User: The target is a DUF2750 domain-containing protein from Exiguobacterium.

Target sequence: MFINKEQSAEQAELFLETVLETGAVYGLSKFEQSGWTNCPSNQEESDVLLFFSSKSAAKALQTKEWADYHLIRLDLDLFMDGWLPNMIDDGLYCGLDWGPELVGLELDPENVLADLEGSHDSGAS

Starting minibinder: RLSPSEQEREFREMLLQRRRAILREIRRYRAAIARGEQPPPAKNPANPDGPPTPNGAGSPPADIYEELLRSAEAQLAIVEEALQ

Modelled complex:
Amino acid sequence: MFINKEQSAEQAELFLETVLETGAVYGLSKFEQSGWTNCPSNQEESDVLLFFSSKSAAKALQTKEWADYHLIRLDLDLFMDGWLPNMIDDGLYCGLDWGPELVGLELDPENVLADLEGSHDSGAS
Amino acid sequence: RLSPSEQEREFREMLLQRRRAILREIRRYRAAIARGEQPPPAKNPANPDGPPTPNGAGSPPADIYEELLRSAEAQLAIVEEALQ
């Protein structure tokens, strides 16, 4: 199936719902402390860091050139309190649950953080 | 809502944008290698409890441009396969 902007937005919303339920964000890194999976941004001279809502989503990217990357689990609190603020300061973008074709929305970490904080407050049903 | 053909066109435009960004980086890395430039400056300070950076302190090899070029070429191959 083709992924367009609307489907990419729905994918990002599903990412947010999932990580709020599980408390975990996943990614791939070449080294334990450097080399996080990224793509050049098409908006600015910057990078998009890739994050996944599940191990299986991250493993789908763990092929070919990324086959030997480490699967890293982040606590959601660390993602929100450490990663997103640092990415805001560095002018980096988020790619949430992108498929192996490297297509998806480049999201501002400011907006990702705000959405997580807002959804956290409205978790009652 | 977009029709199926509009969705396919938008997907293809997103792939082409990705390809263009990757090619821009490849050109930059090749130019740096040709000039004999050594590692790019690490502008962002390392954060021991934050995300690993693309140029993190743990991996400043002498051939960093060659590693970046190899990675970008691999990403280009992925995007070009999706475009066919």

Every structure here, and every gain, loss or lack of change, is computed rather than measured.

What do the binder replacements P45Y and P61L do?

Expert: Neither loop proline touches the target steadily. The pair is predicted to be harmful, and no reliable binding pose emerges. Prolines restrict the backbone, so the loop may change shape.

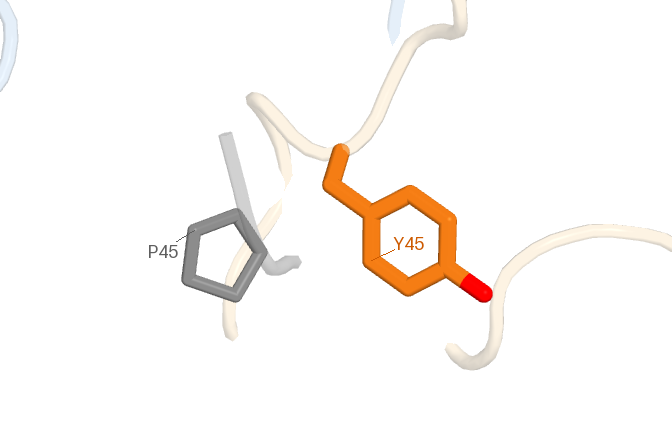
P45Y overlaid on the earlier pose, with the old side chain gray and the new one orange; target residues, blue in other close-ups, are too distant to appear. In every panel, a dashed line is a polar contact in that particular model; only those that persist from model to model count as bonds in the text.

User: What about E8R with P51G?

Expert: E8 in helix 1 rests on target F2, and loop residue P51 on target W83 and N86. This mutant comes out behind in the prediction, with its placement uncertain. Glycine may give up the ring's packing and loosen the loop.

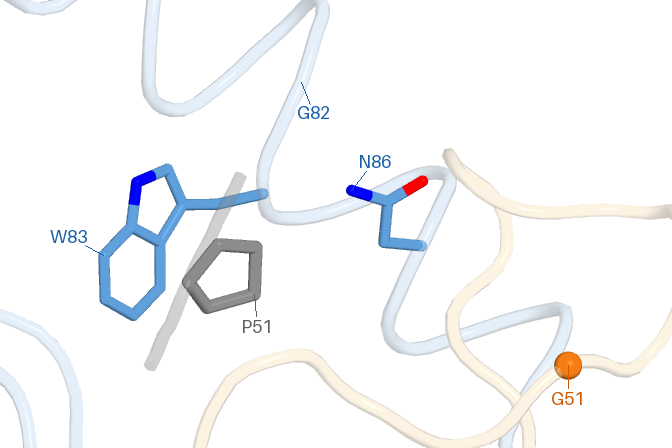
P51G overlaid near target G82, W83 and N86.

User: And F11L, Q17N, E25K and P52L?

Expert: In helix 1, F11 meets target F2, I3, E101 and V103, Q17 meets target N42, and E25 target P40. Loop residue P52 lies against target Q33, S34, W36 and W83. The modelled interaction gets weaker, with no dependable pose. Lost ring packing is plausible, but no replacement can be singled out.

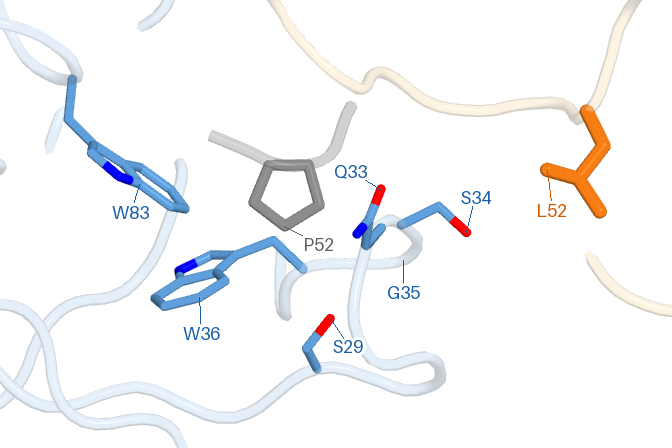
P52L overlaid near target Q33, S34, W36 and W83.

User: How do L15Q, I22V, P52S and V79D fare?

Expert: Besides that same proline, these alter L15 on target V103, I22 on target P40, and V79 in helix 2, which grazes target E101 and L102. The mutant is predicted to bind worse and cannot be placed reliably. Smaller or more polar side chains probably suit these largely nonpolar contacts less well.

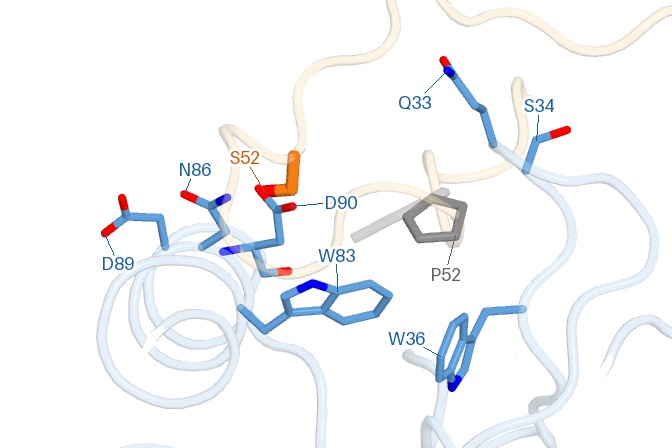
P52S overlaid near target Q33, S34, W36 and W83.

User: What happens with G50A and A57P?

Expert: Both sit in the loop, where G50 brushes target W83 and N86 and A57 has no stable contact. The pair is predicted to be helpful, and this mutant becomes the current lead. Neither new residue holds the target, although binder R24 gains a hydrogen bond to the target's E44 backbone. A stiffer loop may be the reason.

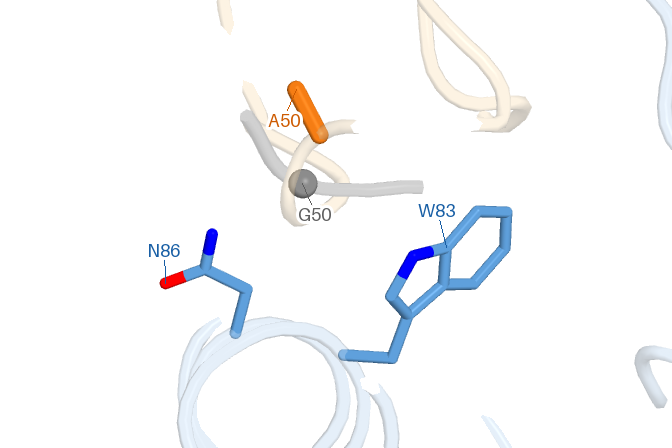
G50A beside target W83 and N86.

User: And E8G with N44D on that lead?

Expert: E8 touches target F2, while N44 in the loop has no steady partner. The pair is predicted to be very damaging, leaving no trustworthy pose. Glycine may destabilize helix 1, and aspartate adds negative charge against an acidic target.

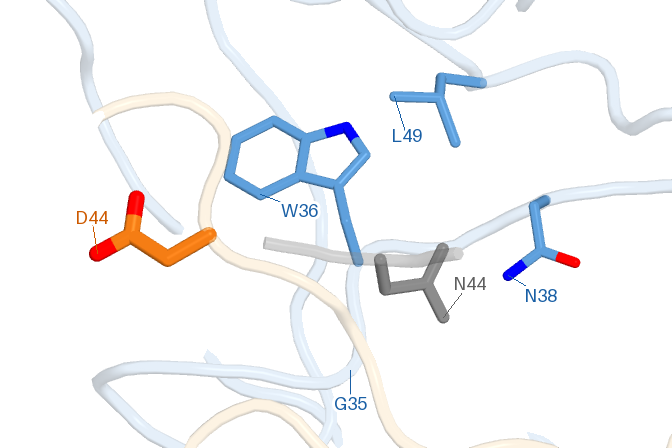
N44D overlaid near target G35, W36, N38 and L49.

User: What about R18N and T53I?

Expert: R18 in helix 1 hydrogen-bonds to the backbone of target P40 and L102, leans on target W98 and forms a salt bridge with target E106. In the current lead it also bonds to target N42, while loop residue T53 has no lasting contact. The modelled interaction gets much weaker, and the pose is unresolved. Asparagine probably lacks the reach and charge to stand in for arginine.

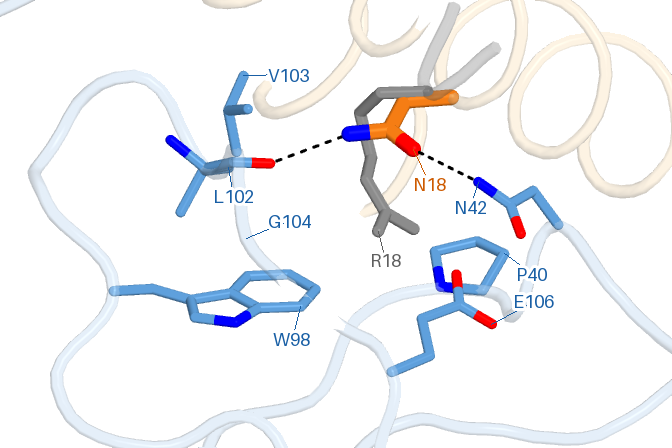
R18N with target P40, N42, W98, L102 and E106.

User: How about E10W with R24M?

Expert: Both helix 1 residues hydrogen-bond to the target's backbone, E10 at K5 and R24 at S41 and E44. E10 also touches target N4. This mutant comes out far behind in the prediction, without a credible pose, perhaps because those bonds are lost.

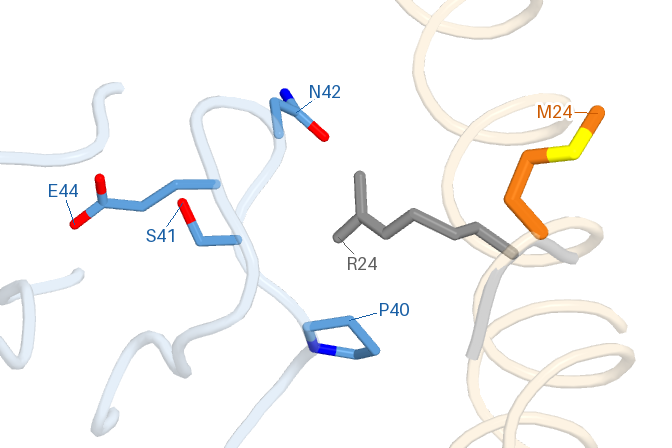
R24M overlaid near target P40, S41, N42 and E44.

User: What do E25A and P61L do?

Expert: E25 lies on target P40, and P61 has no steady contact. The mutant is predicted to bind far better and becomes the current lead. A25 still touches target P40, L61 reaches target F31, and binder P52 gains a backbone hydrogen bond with target W36. New nonpolar packing and less negative charge near target E45 may both contribute. P61L also appears in the first, losing mutant, so its surroundings seem to matter.

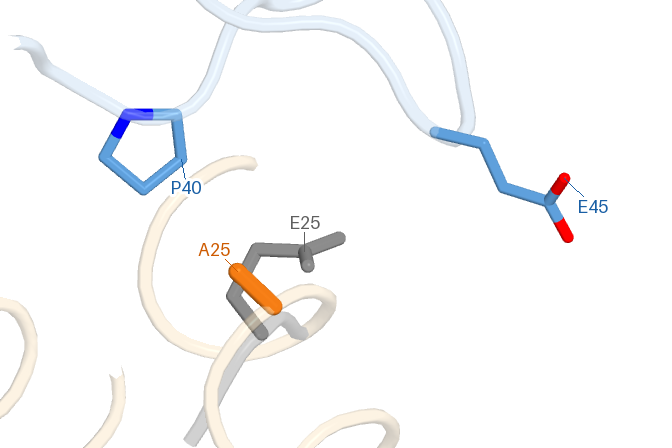
E25A beside target P40 and E45.

User: And Q7L with Q75M?

Expert: Binder Q7 grazes target N4 and Q7. Q75 in helix 2 hydrogen-bonds to the target's N38 backbone and touches its C39, W66 and L102. The pair is predicted to be harmless but brings no clear gain, so the current lead stays. L7 meets target N4, while M75 keeps the packing and adds target P40, possibly offsetting the lost hydrogen bond.

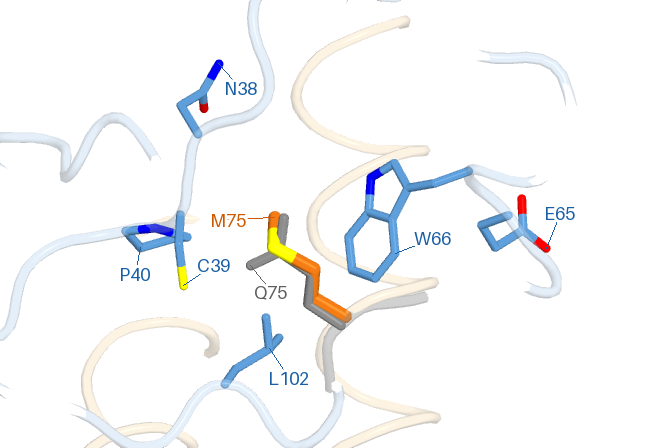
Q75M among target N38, C39, P40, W66 and L102.

User: What about E8A and R18D?

Expert: E8 now has no stable contact, while R18 still engages target P40, W98, L102 and E106. The pair is predicted to be very harmful, with no reliable placement. The likelier cause is the charge reversal, which would put a short acid near target E106.

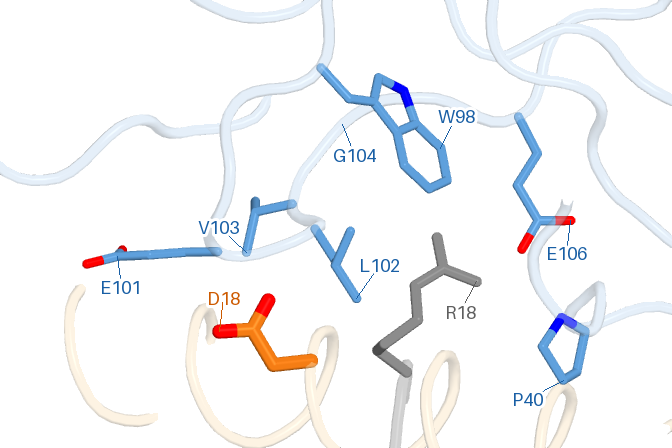
R18D overlaid near target P40, W98, L102 and E106.

User: How do Q7R, M14T, P60A and I78A fare?

Expert: Binder Q7 makes only glancing contact, but M14 in helix 1 covers target N4, K5, V103 and G104. Loop residue P60 touches target F31, and I78 in helix 2 touches target W66 and L102. The modelled interaction gets far weaker. The binder shifts, T14 keeps only target V103, and the other new residues hold nothing steadily. Shrinking three nonpolar side chains probably removes too much packing.

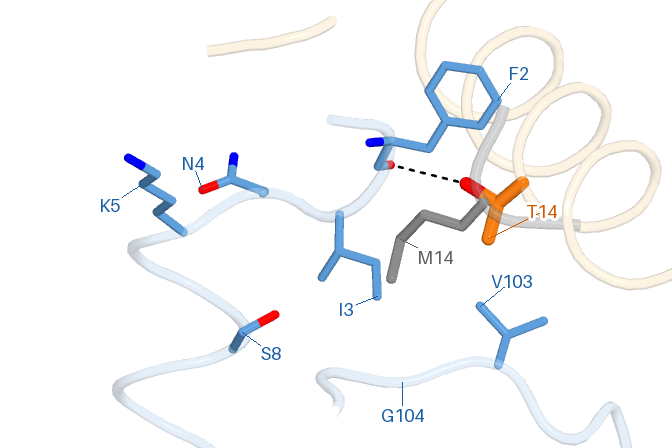
M14T with target N4, K5, V103 and G104.

User: And M14Y with A21V?

Expert: M14 covers that same patch, and A21, further along helix 1, sits on target P40. This mutant is predicted to bind much worse and has no convincing pose. One or both sites may lack room for a bulkier residue.

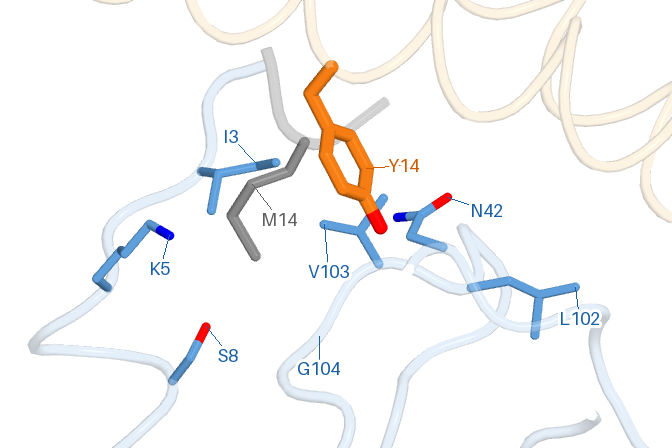
M14Y with target K5, S8, V103 and G104.

User: What happens with L15V, I22F, P57K and A74V?

Expert: L15 touches target V103, I22 target P40, and A74 in helix 2 target E65, while P57 skims target Q33 and S34. The mutant comes out far behind in the prediction. F22 adds target C39 and V74 adds target K64, but V15 scarcely reaches target V103 and K57 only brushes target D90. Binder P51 loses packing and P52 its bond to target W36, so loop rearrangement may outweigh the gains.

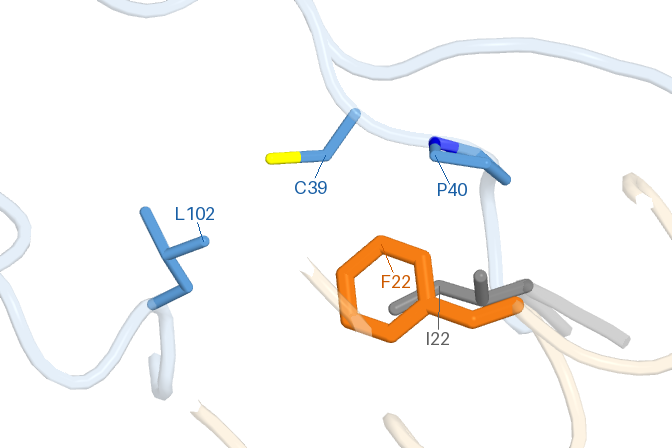
I22F beside target C39, P40 and L102.

User: What about L15M and R18K?

Expert: L15 rests on target V103, and R18 links target P40, W98, L102 and E106. These replacements are predicted to be highly damaging. The binder moves, and M15 keeps its contact, but K18 holds only target L102. Positive charge alone seems insufficient, since lysine cannot spread hydrogen bonds as arginine's broad, flat tip does.

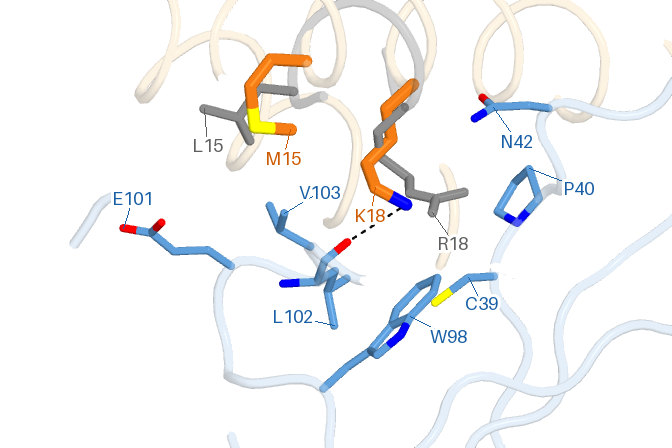
R18K and L15M with target P40, W98, L102 and V103.

User: And R18D with P51L?

Expert: R18 has the same network, and P51 now lies against target L49, W83 and M87. The modelled interaction gets much weaker, with no settled pose. Losing arginine is again the likely cause, though P51L may contribute.

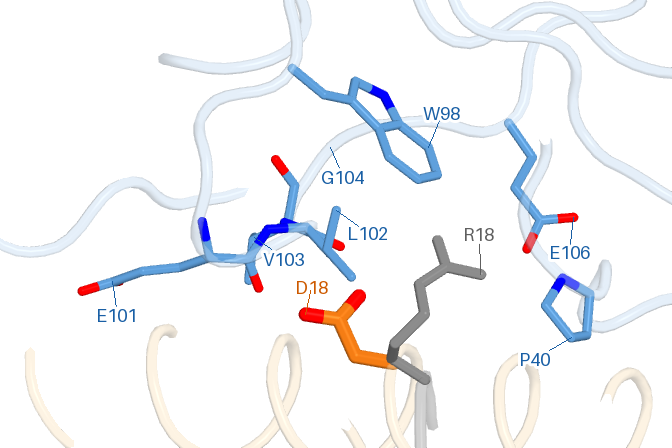
R18D overlaid beside target P40, W98, L102 and E106.

User: What do E8R, P45Y, G58V and A82L do?

Expert: E8 and P45 have no steady partners, loop residue G58 skims target Q33 and S34, and A82 in helix 2 touches target E101. The set is predicted to be advantageous, making this mutant the current lead.

In a shifted pose, Y45 lies against target W83, N86, M87, D90 and L92, hydrogen-bonding to N86 and D90. V58 meets target W36, I72 and W83, R8 target F2, and L82 target E101. Binder P51 leaves target L49 and W83, so Y45 and V58 may be covering this hydrophobic region better in its place. E8R and P45Y each appear in earlier losing mutants, so any benefit from them probably depends on context.

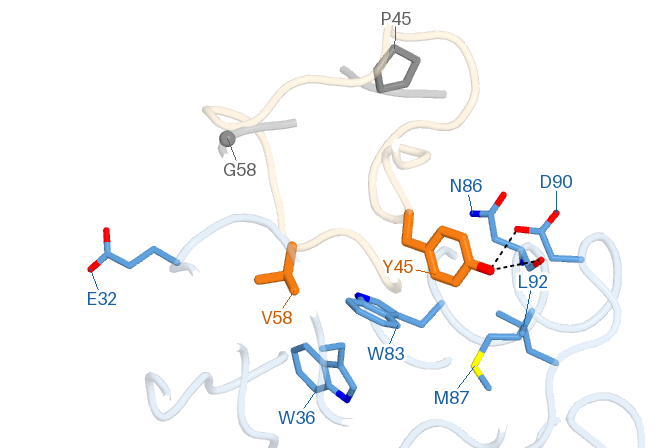
P45Y and G58V, with the old binder overlaid on the new pose, near target W36, W83, N86, M87, D90 and L92.

User: How about E10Q, F11N, P54V and E67Q?

Expert: E10 touches target N4 and K5, and F11 target F2, I3, E101 and V103. P54 in the loop grazes target Q33, and E67 in helix 2 grazes target K30. This mutant is predicted to bind worse. The pose shifts, Q10 keeps the bond to target K5, V54 gains target G35 and N38, and Q67 brushes target F31. N11 retains only target F2 and I3, and binder Y45 loses a bond to target N86. The missing aromatic packing at position 11 is a plausible cause.

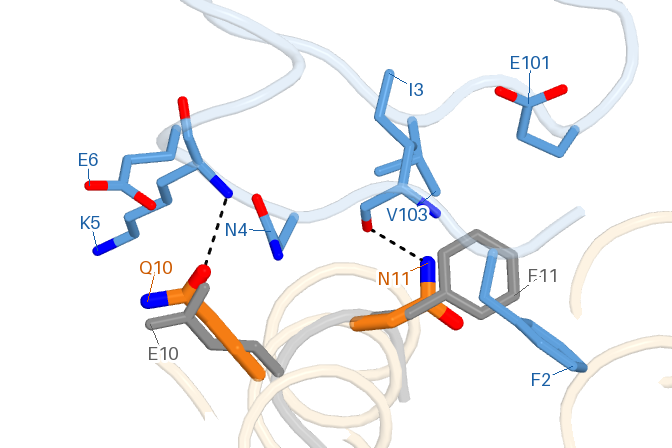
F11N and E10Q with target F2, I3, N4, K5, E101 and V103.

User: Which design is best overall?

Expert: The current lead, carrying E8R, E25A, P45Y, G50A, A57P, G58V, P61L and A82L, is predicted to bind far better than the start.

Its sequence: RLSPSEQRREFREMLLQRRRAILRAIRRYRAAIARGEQPPPAKNYANPDAPPTPNGPVSPLADIYEELLRSAEAQLAIVEELLQ

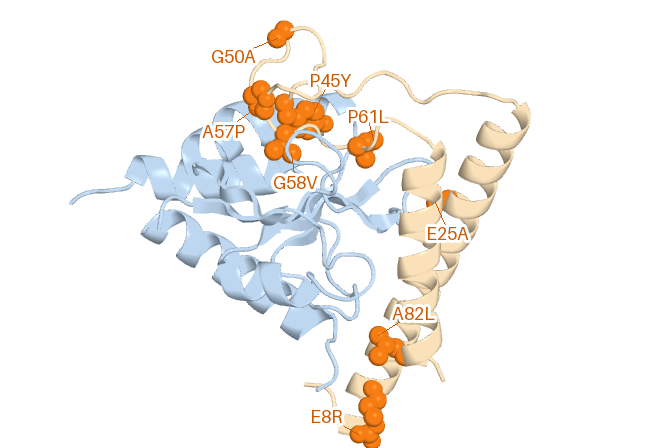
The final complex, with the target pale blue, the binder pale orange and side chains that differ from the start as orange spheres.

User: What does this target want from a binder?

Expert: The predictions favor arginine at binder position 18, reaching the target's P40 and L102 backbone, W98 and E106. Every mutant replacing it falls far behind, although each also carries another replacement.

Around it, they favor aromatic F11, flexible nonpolar M14 and aliphatic L15 against target V103, with small A21 and A25 flanking I22 on target P40. In helix 2, Q75 and nonpolar I78 cover target W66 and L102, and methionine appears tolerated at 75. In the loop, they favor a hydrogen-bonding aromatic at 45 together with a compact hydrophobic residue at 58, both near target W83.

They disfavor combinations that shrink the nonpolar contacts, add bulk at 14 and 21, or remove the hydrogen-bonding side chains at 10 and 24.